Designing a minibinder against a PilT-like protein

A tyrosine projects from a helix of the PilT-like protein from Methylocystis, our target, beside a tryptophan and an isoleucine. Our binder, a helical protein of 90 residues, meets this patch with its first two helices and the loop between them. All structures and binding outcomes here come from computation, not from measurement.

Target sequence: MTAEPFKRMPYETLPVEGGRAYFDSNSVIYFIEANPAFYSKISSLWYALIEQNTSFVTSEFCVAECFYGAFRRQSQVLENGYDRLFFEERSFDIRPVDLETLIGAARLGADLGLRLIDAVHFRTALTAQCDIFVTNDRRFRSGHGLRVVQIAEL

Starting binder: MSELEKALRRIEKYLRFFDFFGDGPERKAVMRRLLREVLEYSDDHPELRRIVREALEVVDGPPGMSPAEEAARLKALLAKIAEEIRKILQ

Computed backbone of the complex, before any changes:
């Protein structure tokens, strides 16, 4: 039986108060689906970010990836969850993925050795001036003023 | 930005995610911390103080209230607190 009901996030993981945090689709999916391996870590991170008055940022592509998963599974529950999270509650600053973003992502991905899809997330976070990039994909590395927070290491 | 305004923004963010968080000691700790902060900055606002004190009693879990009932009551009280702070800040 554990005596620790919860754990505060390390200070160096969090942005400064009032900062901006970008979330890739897997981090949102793990939260909504209550993934047994990662939900508790993501929940604790989100509480800590809310306490720091952090702006939650994602992209139109993340929204598409979430709904694609729900549609593939034919899950009305997941569809309703994403609709509520993204649109009814307006929980995220959802950044557009326009042609300028796609071209910038292509350049960034080529330079950093990222897949184009991953570079769209990273470029969107940079353009949105995010301080941290929350992911479970180890191919992302901190750089360009954007600190990568790995969910698995929380 | 005033401390009350900062607290309002935190409450608004928490409300947006409220139904996606679980019931448990972490939520109680976060909410107790937030509510005590609002109480600290509400000396001149007796209606706000009254609502915040009521919310703190719910967080402490009065006998006979289920976790689901506590969550629903807390969510409603947080919404009232946010509304009251908005009135103060206008």
């Amino acid at each position: 039986m554990t005596a620790e009901p919860f754990k505060r996030m390390p200070y160096e993981t969090l942005p400064v108060e009032g900062g901006r945090a970008y979330f890739d689709s897997n981090s949102v999916i793990y939260f909504i689906e209550a993934n047994p391996a990662f939900y508790s870590k993501i929940s604790s991170l989100w509480y800590a970010l809310i306490e720091q008055n952090t702006s939650f940022v994602t992209s139109e592509f993340c929204v598409a990836e979430c709904f694609y998963g729900a549609f593939r599974r034919q899950s009305q529950v997941l569809e309703n969850g994403y609709d509520r999270l993204f649109f009814e509650e307006r929980s995220f600053d959802i950044r557009p993925v326009d042609l300028e973003t796609l071209i910038g992502a292509a350049r960034l991905g080529a330079d950093l050795g990222l897949r184009l899809i991953d570079a769209v997330h990273f470029r969107t976070a940079l353009t949105a001036q995010c301080d941290i990039f929350v992911t479970n994909d180890r191919r992302f590395r901190s750089g360009h003023g954007l600190r990568v927070v790995q969910i698995a290491e929380l | 930005m005033s401390e009350l305004e900062k607290a309002l923004r935190r409450i608004e963010k928490y409300l947006r995610f409220f139904d996606f968080f679980g019931d448990g000691p972490e939520r109680k700790a976060v909410m107790r911390r937030l509510l005590r902060e609002v109480l600290e900055y509400s000396d001149d606002h007796p209606e706000l103080r009254r609502i915040v004190r009521e919310a703190l009693e719910v967080v402490d879990g009065p006998p006979g209230m289920s976790p689901a009932e506590e969550a629903a009551r807390l969510k409603a009280l947080l919404a009232k607190i946010a509304e009251e702070i908005r009135k103060i800040l206008q």

Mutations always refer to the binder. Each variant is built on the best design so far, the parent, and compared with it.

We begin with p.Arg27Leu in helix 2, where the arginine only grazes target Tyr47. Our model estimates that the mutation diminishes binding. Leucine rests against Tyr47, but binder Arg10 trades its salt bridge with target Glu17 for one with Glu51 and loses some packing on Asn53. These shifts may offset the local gain. The parent stays.

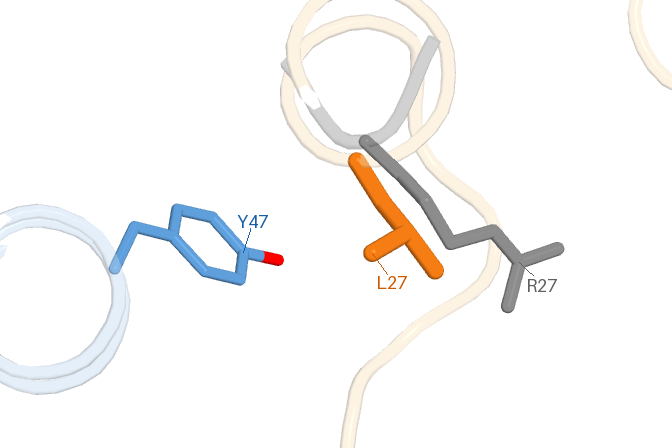
Position 27 in p.Arg27Leu beside target Tyr47, with the old side chain gray, the new one orange and target residues blue. Only one of the repeated predictions is pictured each time, with dashes for its possible hydrogen bonds; the text counts only contacts that most of the models share.

Next come p.Arg10Phe, p.Phe17Tyr and p.Arg27Val together. In helix 1, Arg10 pairs with target Glu17 and hydrogen-bonds to the Glu51 backbone, while Phe17 lies among target Trp46, Ile50, Phe56 and Leu85. Arg27 brushes target Tyr47. Predicted binding is far weaker, and the variant is dropped. It cannot be placed reliably on the target, so we can only suspect the lost charge or a hydroxyl in greasy surroundings.

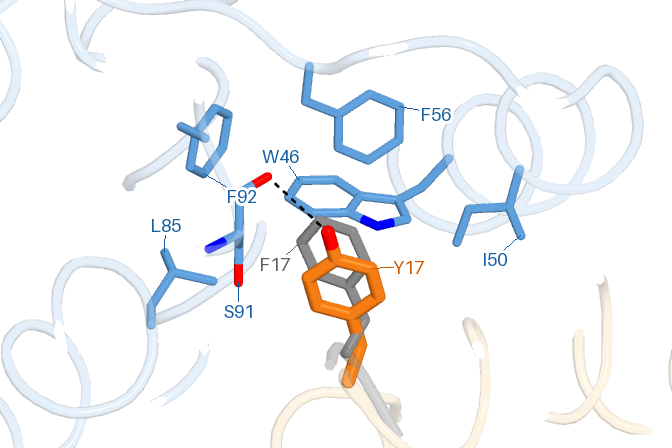
The site of p.Phe17Tyr, with target Trp46, Ile50, Phe56 and Leu85.

Another variant combines p.Arg10Glu, p.Lys13Glu and p.Ala29Met. Arg10 has its salt bridge, Lys13 lies along target Ile50, Asn53 and Thr54, and Ala29 in helix 2 has no lasting contact. Judged against the parent, the set confers greatly diminished predicted binding and is discarded. Again no dependable complex emerges. Repulsion from target Glu17 and Glu51 is plausible, though no mutation is isolated.

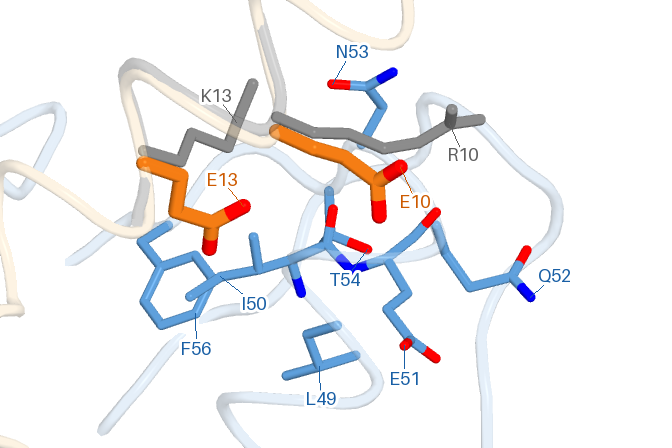
Mutations p.Arg10Glu and p.Lys13Glu, laid onto the parent's pose near target Ile50, Glu51, Asn53 and Thr54.

Now consider p.Arg10Lys, p.Phe17Leu and p.Asp19Pro. Arg10 and Phe17 sit as described, and Asp19, ending helix 1, forms a salt bridge with target Arg84. In terms of predicted binding, this is an improvement, and it becomes the parent. Lys10 keeps the hydrogen bond to the target Glu51 backbone, Leu17 still meets target Trp46, Ile50 and Phe56, and Pro19 leans on Arg84. Salt bridges disappear in this model, so the contacts do not explain the gain, and the credit belongs to the set.

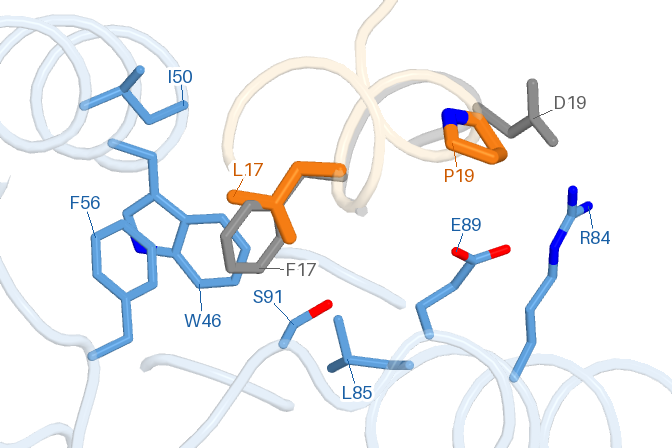
Mutations p.Phe17Leu and p.Asp19Pro, with target Trp46, Ile50, Phe56 and Arg84.

In p.Tyr14Met, the helix 1 tyrosine being replaced touches target Tyr47. The model estimates that this boosts binding, and the mutation is carried forward. Methionine reaches both Tyr47 and Ile50 on the target, suggesting that a nonaromatic, hydrophobic side chain fits this surface better than the ring.

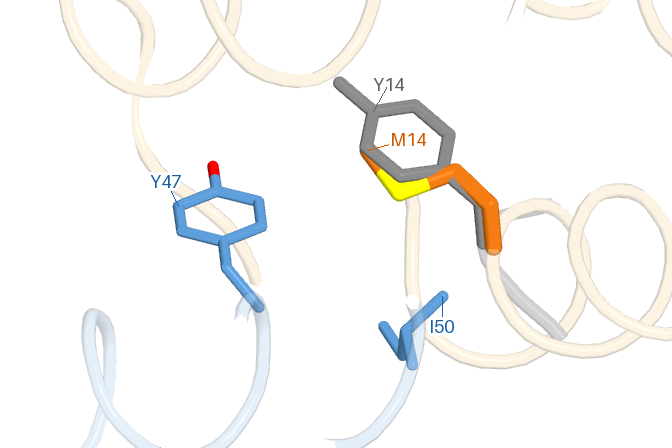
Mutation p.Tyr14Met beside target Tyr47 and Ile50.

We turn to p.Phe20Leu at the end of helix 1. Phe20 nestles against target Phe31, Ile32, Arg84 and Leu85, and its backbone hydrogen-bonds to Tyr39. Binding after this mutation is predicted to be much weaker, so the parent stands. Of those partners, leucine retains only Phe31. The pocket probably needs the reach and flat face of the ring.

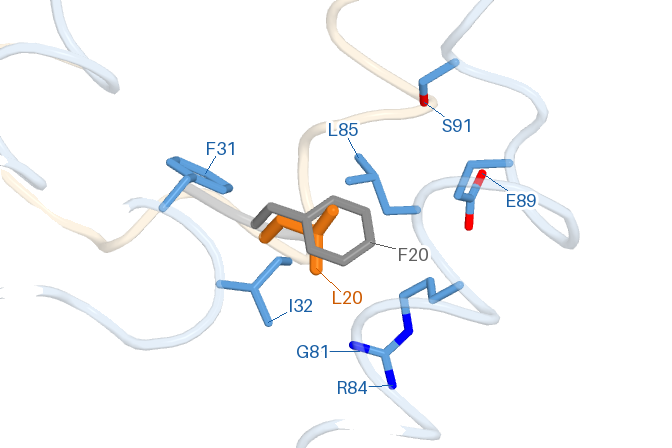
Mutation p.Phe20Leu among target Phe31, Ile32, Arg84 and Leu85.

The mutation p.Glu26Pro alters helix 2, where the glutamate hydrogen-bonds to target Ser44 and lies against Phe6 and Tyr47. Relative to the parent, it confers diminished computed binding and is not kept. Proline touches only target Phe6. Its side chain cannot hydrogen-bond, and losing the link to Ser44 is a likely cost.

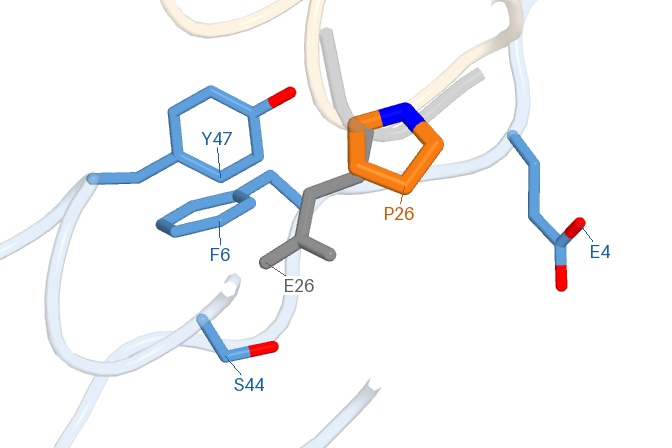
Mutation p.Glu26Pro near target Phe6, Ser44 and Tyr47.

Next we combine p.Lys13Gln, p.Arg16Lys and p.Gly22Lys. Lys13 hydrogen-bonds to target Asn53 and touches Ile50 and Thr54, Arg16 in helix 1 meets target Ser91, and Gly22 in the loop bonds through its backbone to target Tyr39. For predicted binding this is a step forward, giving a new parent. Gln13 contacts target Ile50 and Phe56 and hydrogen-bonds to the Ser91 backbone. Lys16 adds contact with target Glu89, and Lys22 lays its side chain along Tyr39. Any of these could contribute.

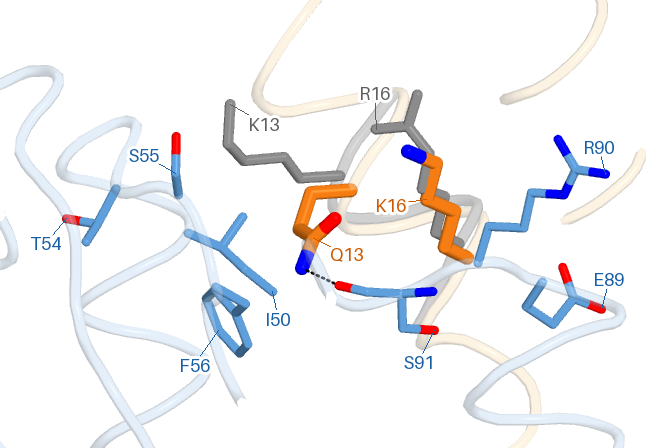
Mutations p.Lys13Gln and p.Arg16Lys, with target Ile50, Phe56, Glu89 and Ser91.

The following variant carries p.Gln13Gly, p.Leu17Arg and p.Phe20Met. Gln13 has the contacts just described, Leu17 meets target Trp46, Phe56 and Ser91, and Phe20 fills its pocket. Our model estimates a large loss of binding, and the parent remains. Gly13 scarcely reaches target Ile50, and Met20 holds no stable contact. Arg17 hydrogen-bonds to the target Ser91 backbone but brings charge into a hydrophobic patch. The vacated pocket echoes p.Phe20Leu, although all three mutations may share the blame.

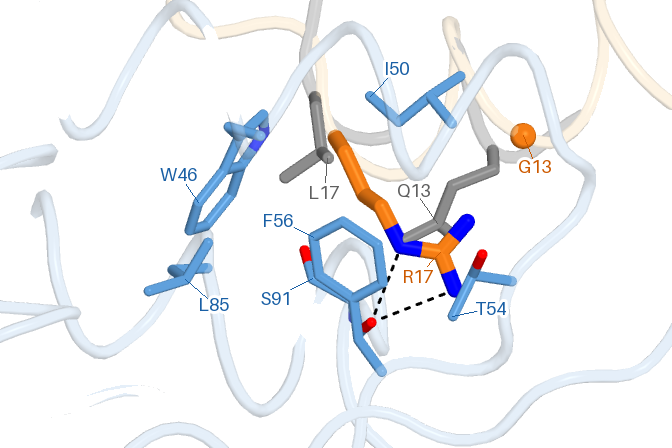
Mutations p.Leu17Arg and p.Gln13Gly near target Trp46, Ile50, Phe56 and Ser91.

Along helix 2 we have p.Glu26Ser, p.Val30Ile and p.Arg33Leu. Glu26 bonds to target Ser44, Val30 rests on target Tyr47 and Glu51, and Arg33 forms a salt bridge with that glutamate. Expected binding is far weaker, and the set is dropped. Ser26 makes only glancing contacts, while Ile30 and Leu33 meet target Phe6, with Ile30 retaining Tyr47. The new packing apparently cannot replace the polar links to Ser44 and Glu51.

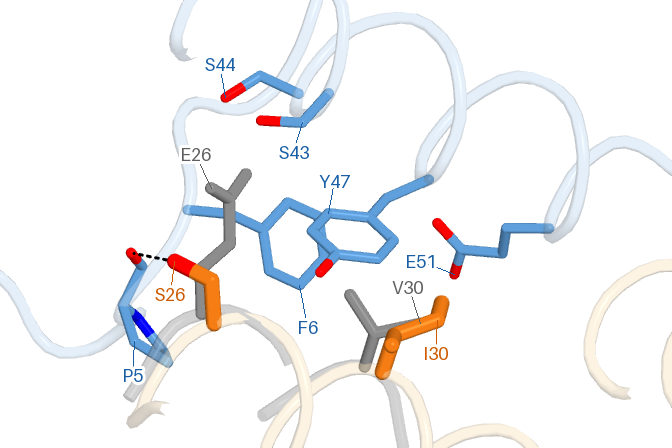
Mutations p.Glu26Ser and p.Val30Ile, with target Phe6, Ser44, Tyr47 and Glu51.

With p.Glu26Tyr, the glutamate that bonds to target Ser44 and touches Tyr47 changes alone. Against the parent, this confers sharply diminished predicted binding, and Glu26 stays. Tyrosine still touches both residues but hydrogen-bonds to target Tyr11 instead. Proline, serine and tyrosine all give up the Ser44 bond, which suggests that it matters more than filling the space.

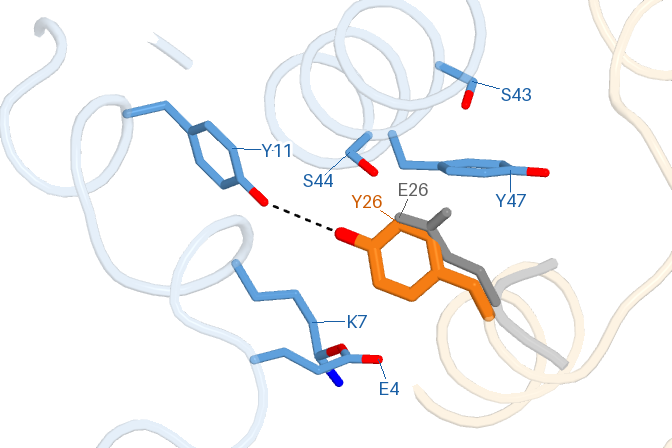
Mutation p.Glu26Tyr near target Tyr11, Ser44 and Tyr47.

Now take p.Arg9Lys, p.Val52Ala and p.Met65Asp. Arg9 in helix 1 touches target Asn53 and hydrogen-bonds to Ser55. Val52 in helix 3 and Met65 in a loop have no persistent target contacts. In modelled binding, the variant is neither a clear gain nor a loss, so the parent is retained. Lys9 only skims Asn53, binder Lys6 gains a backbone hydrogen bond to it, and Ala52 and Asp65 remain uninvolved. The Ser55 bond appears dispensable.

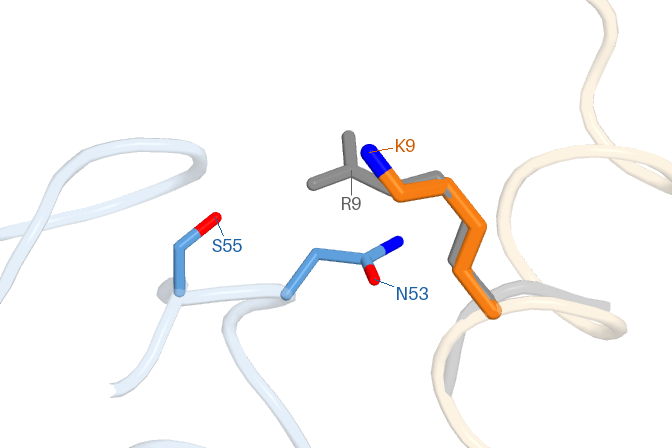
Mutation p.Arg9Lys beside target Asn53 and Ser55.

Another set is p.Lys22Arg, p.Arg36Glu and p.Lys87Arg. Lys22 lies along target Tyr39 and bonds to it through the backbone, whereas Arg36 in helix 2 and Lys87 in helix 4 do not steadily engage the target. The model estimates essentially unchanged binding, and we keep the parent. Arg22 reproduces the lysine's contacts and the other positions gain none, which probably explains the result.

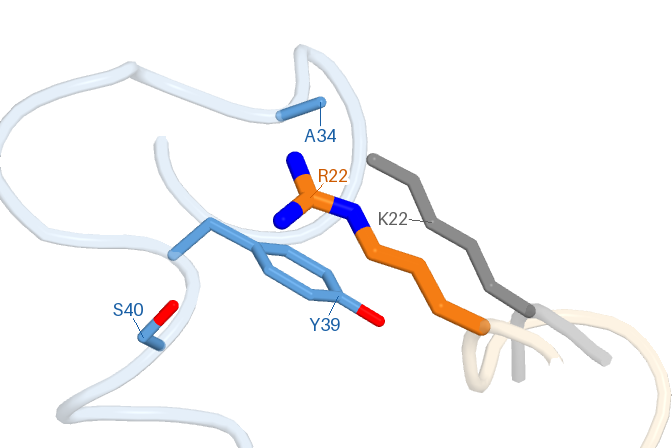
Mutation p.Lys22Arg beside target Tyr39.

Consider p.Gln13Leu, p.Pro19Ser and p.Phe21Ile. Gln13 bonds to the target Ser91 backbone, Pro19 leans on target Arg84, and Phe21 in the loop sits among target Phe31, Ser43, Trp46, Tyr47 and Ile50. Binding afterwards is computed to be much weaker, and the variant is set aside. Leu13 keeps its packing without the hydrogen bond, Ser19 lets go of Arg84, and Ile21 reaches only Tyr47. Each loss could contribute.

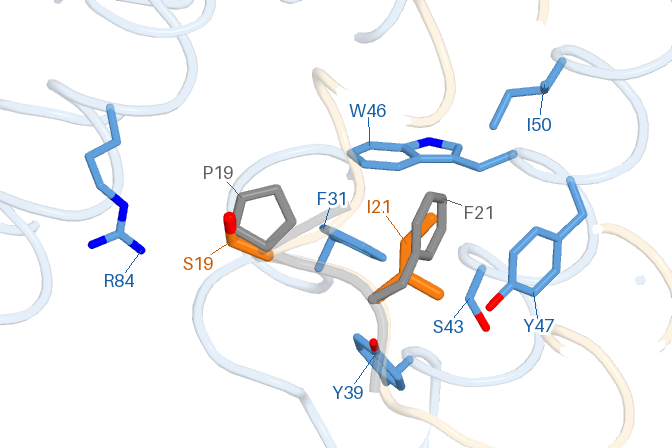
Mutations p.Phe21Ile and p.Pro19Ser, with target Phe31, Trp46, Tyr47, Ile50 and Arg84.

The mutation p.Phe21Gln alone replaces that same ring between target Phe31, Trp46 and Tyr47. Judged against the parent, it confers diminished predicted binding, so Phe21 stays. Glutamine, like isoleucine, retains only Tyr47. Since polar and aliphatic replacements lose the same contacts, the ring's size and shape probably matter.

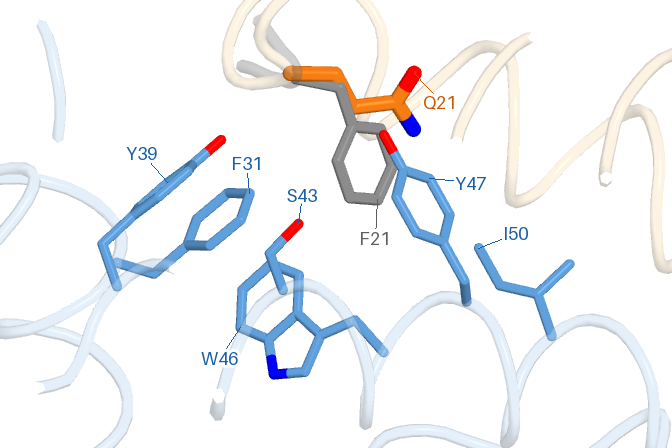
Mutation p.Phe21Gln among target Phe31, Ser43, Trp46, Tyr47 and Ile50.

In p.Met14Leu, the methionine being replaced spans target Tyr47 and Ile50. In terms of expected binding, this is about level with the parent, which is kept. Leucine touches the same residues, so either hydrophobic side chain seems to serve.

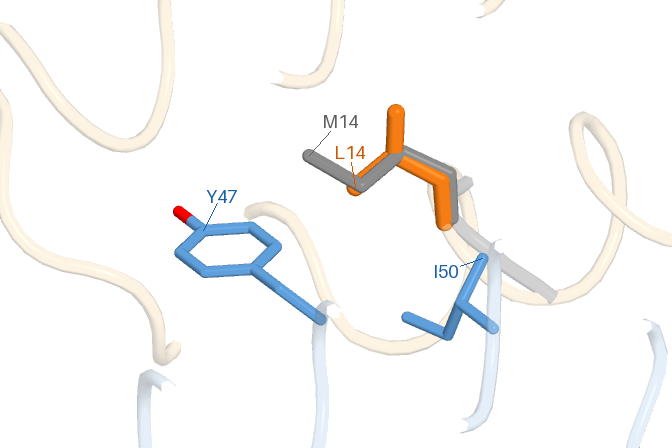
Mutation p.Met14Leu beside target Tyr47 and Ile50.

The best design overall carries p.Arg10Lys, p.Lys13Gln, p.Tyr14Met, p.Arg16Lys, p.Phe17Leu, p.Asp19Pro and p.Gly22Lys. Its interface is modelled with confidence, and it is predicted to bind far better than the start.

Final binder: MSELEKALRKIEQMLKLFPFFKDGPERKAVMRRLLREVLEYSDDHPELRRIVREALEVVDGPPGMSPAEEAARLKALLAKIAEEIRKILQ

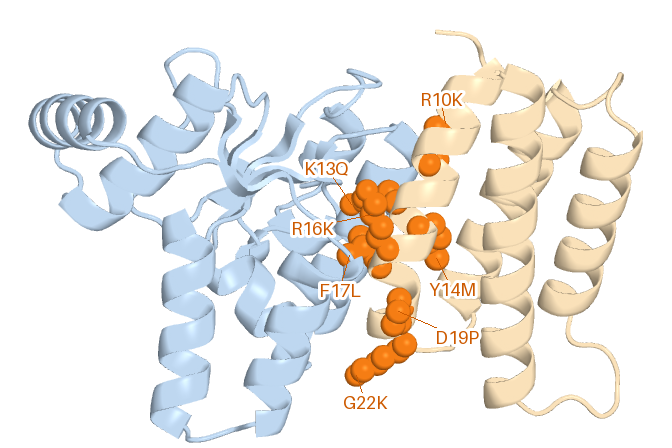
The final complex, with the target pale blue, the binder pale orange and side chains that differ from the start as orange spheres.

For this target, the predictions favor a hydrophobic center built on two binder phenylalanines: Phe20 against target Phe31, Ile32 and Leu85, and Phe21 against target Trp46, Tyr47 and Ile50. Beside them, they favor methionine or leucine at binder position 14 and, on evidence from combined mutations, leucine at 17.

Around this center, they favor binder Glu26 for its hydrogen bond to target Ser44. Less certainly, since these positions changed only in groups, they favor positive charges at binder positions 10 and 33 facing target Glu17 and Glu51, glutamine at 13 for the target Ser91 backbone, lysine at 16, proline at 19, and lysine or arginine at 22 along target Tyr39. They argue against replacing either phenylalanine with a nonaromatic residue, giving up Glu26 or putting leucine at 27, and more tentatively against acids at 10 and 13 or polar groups at 17.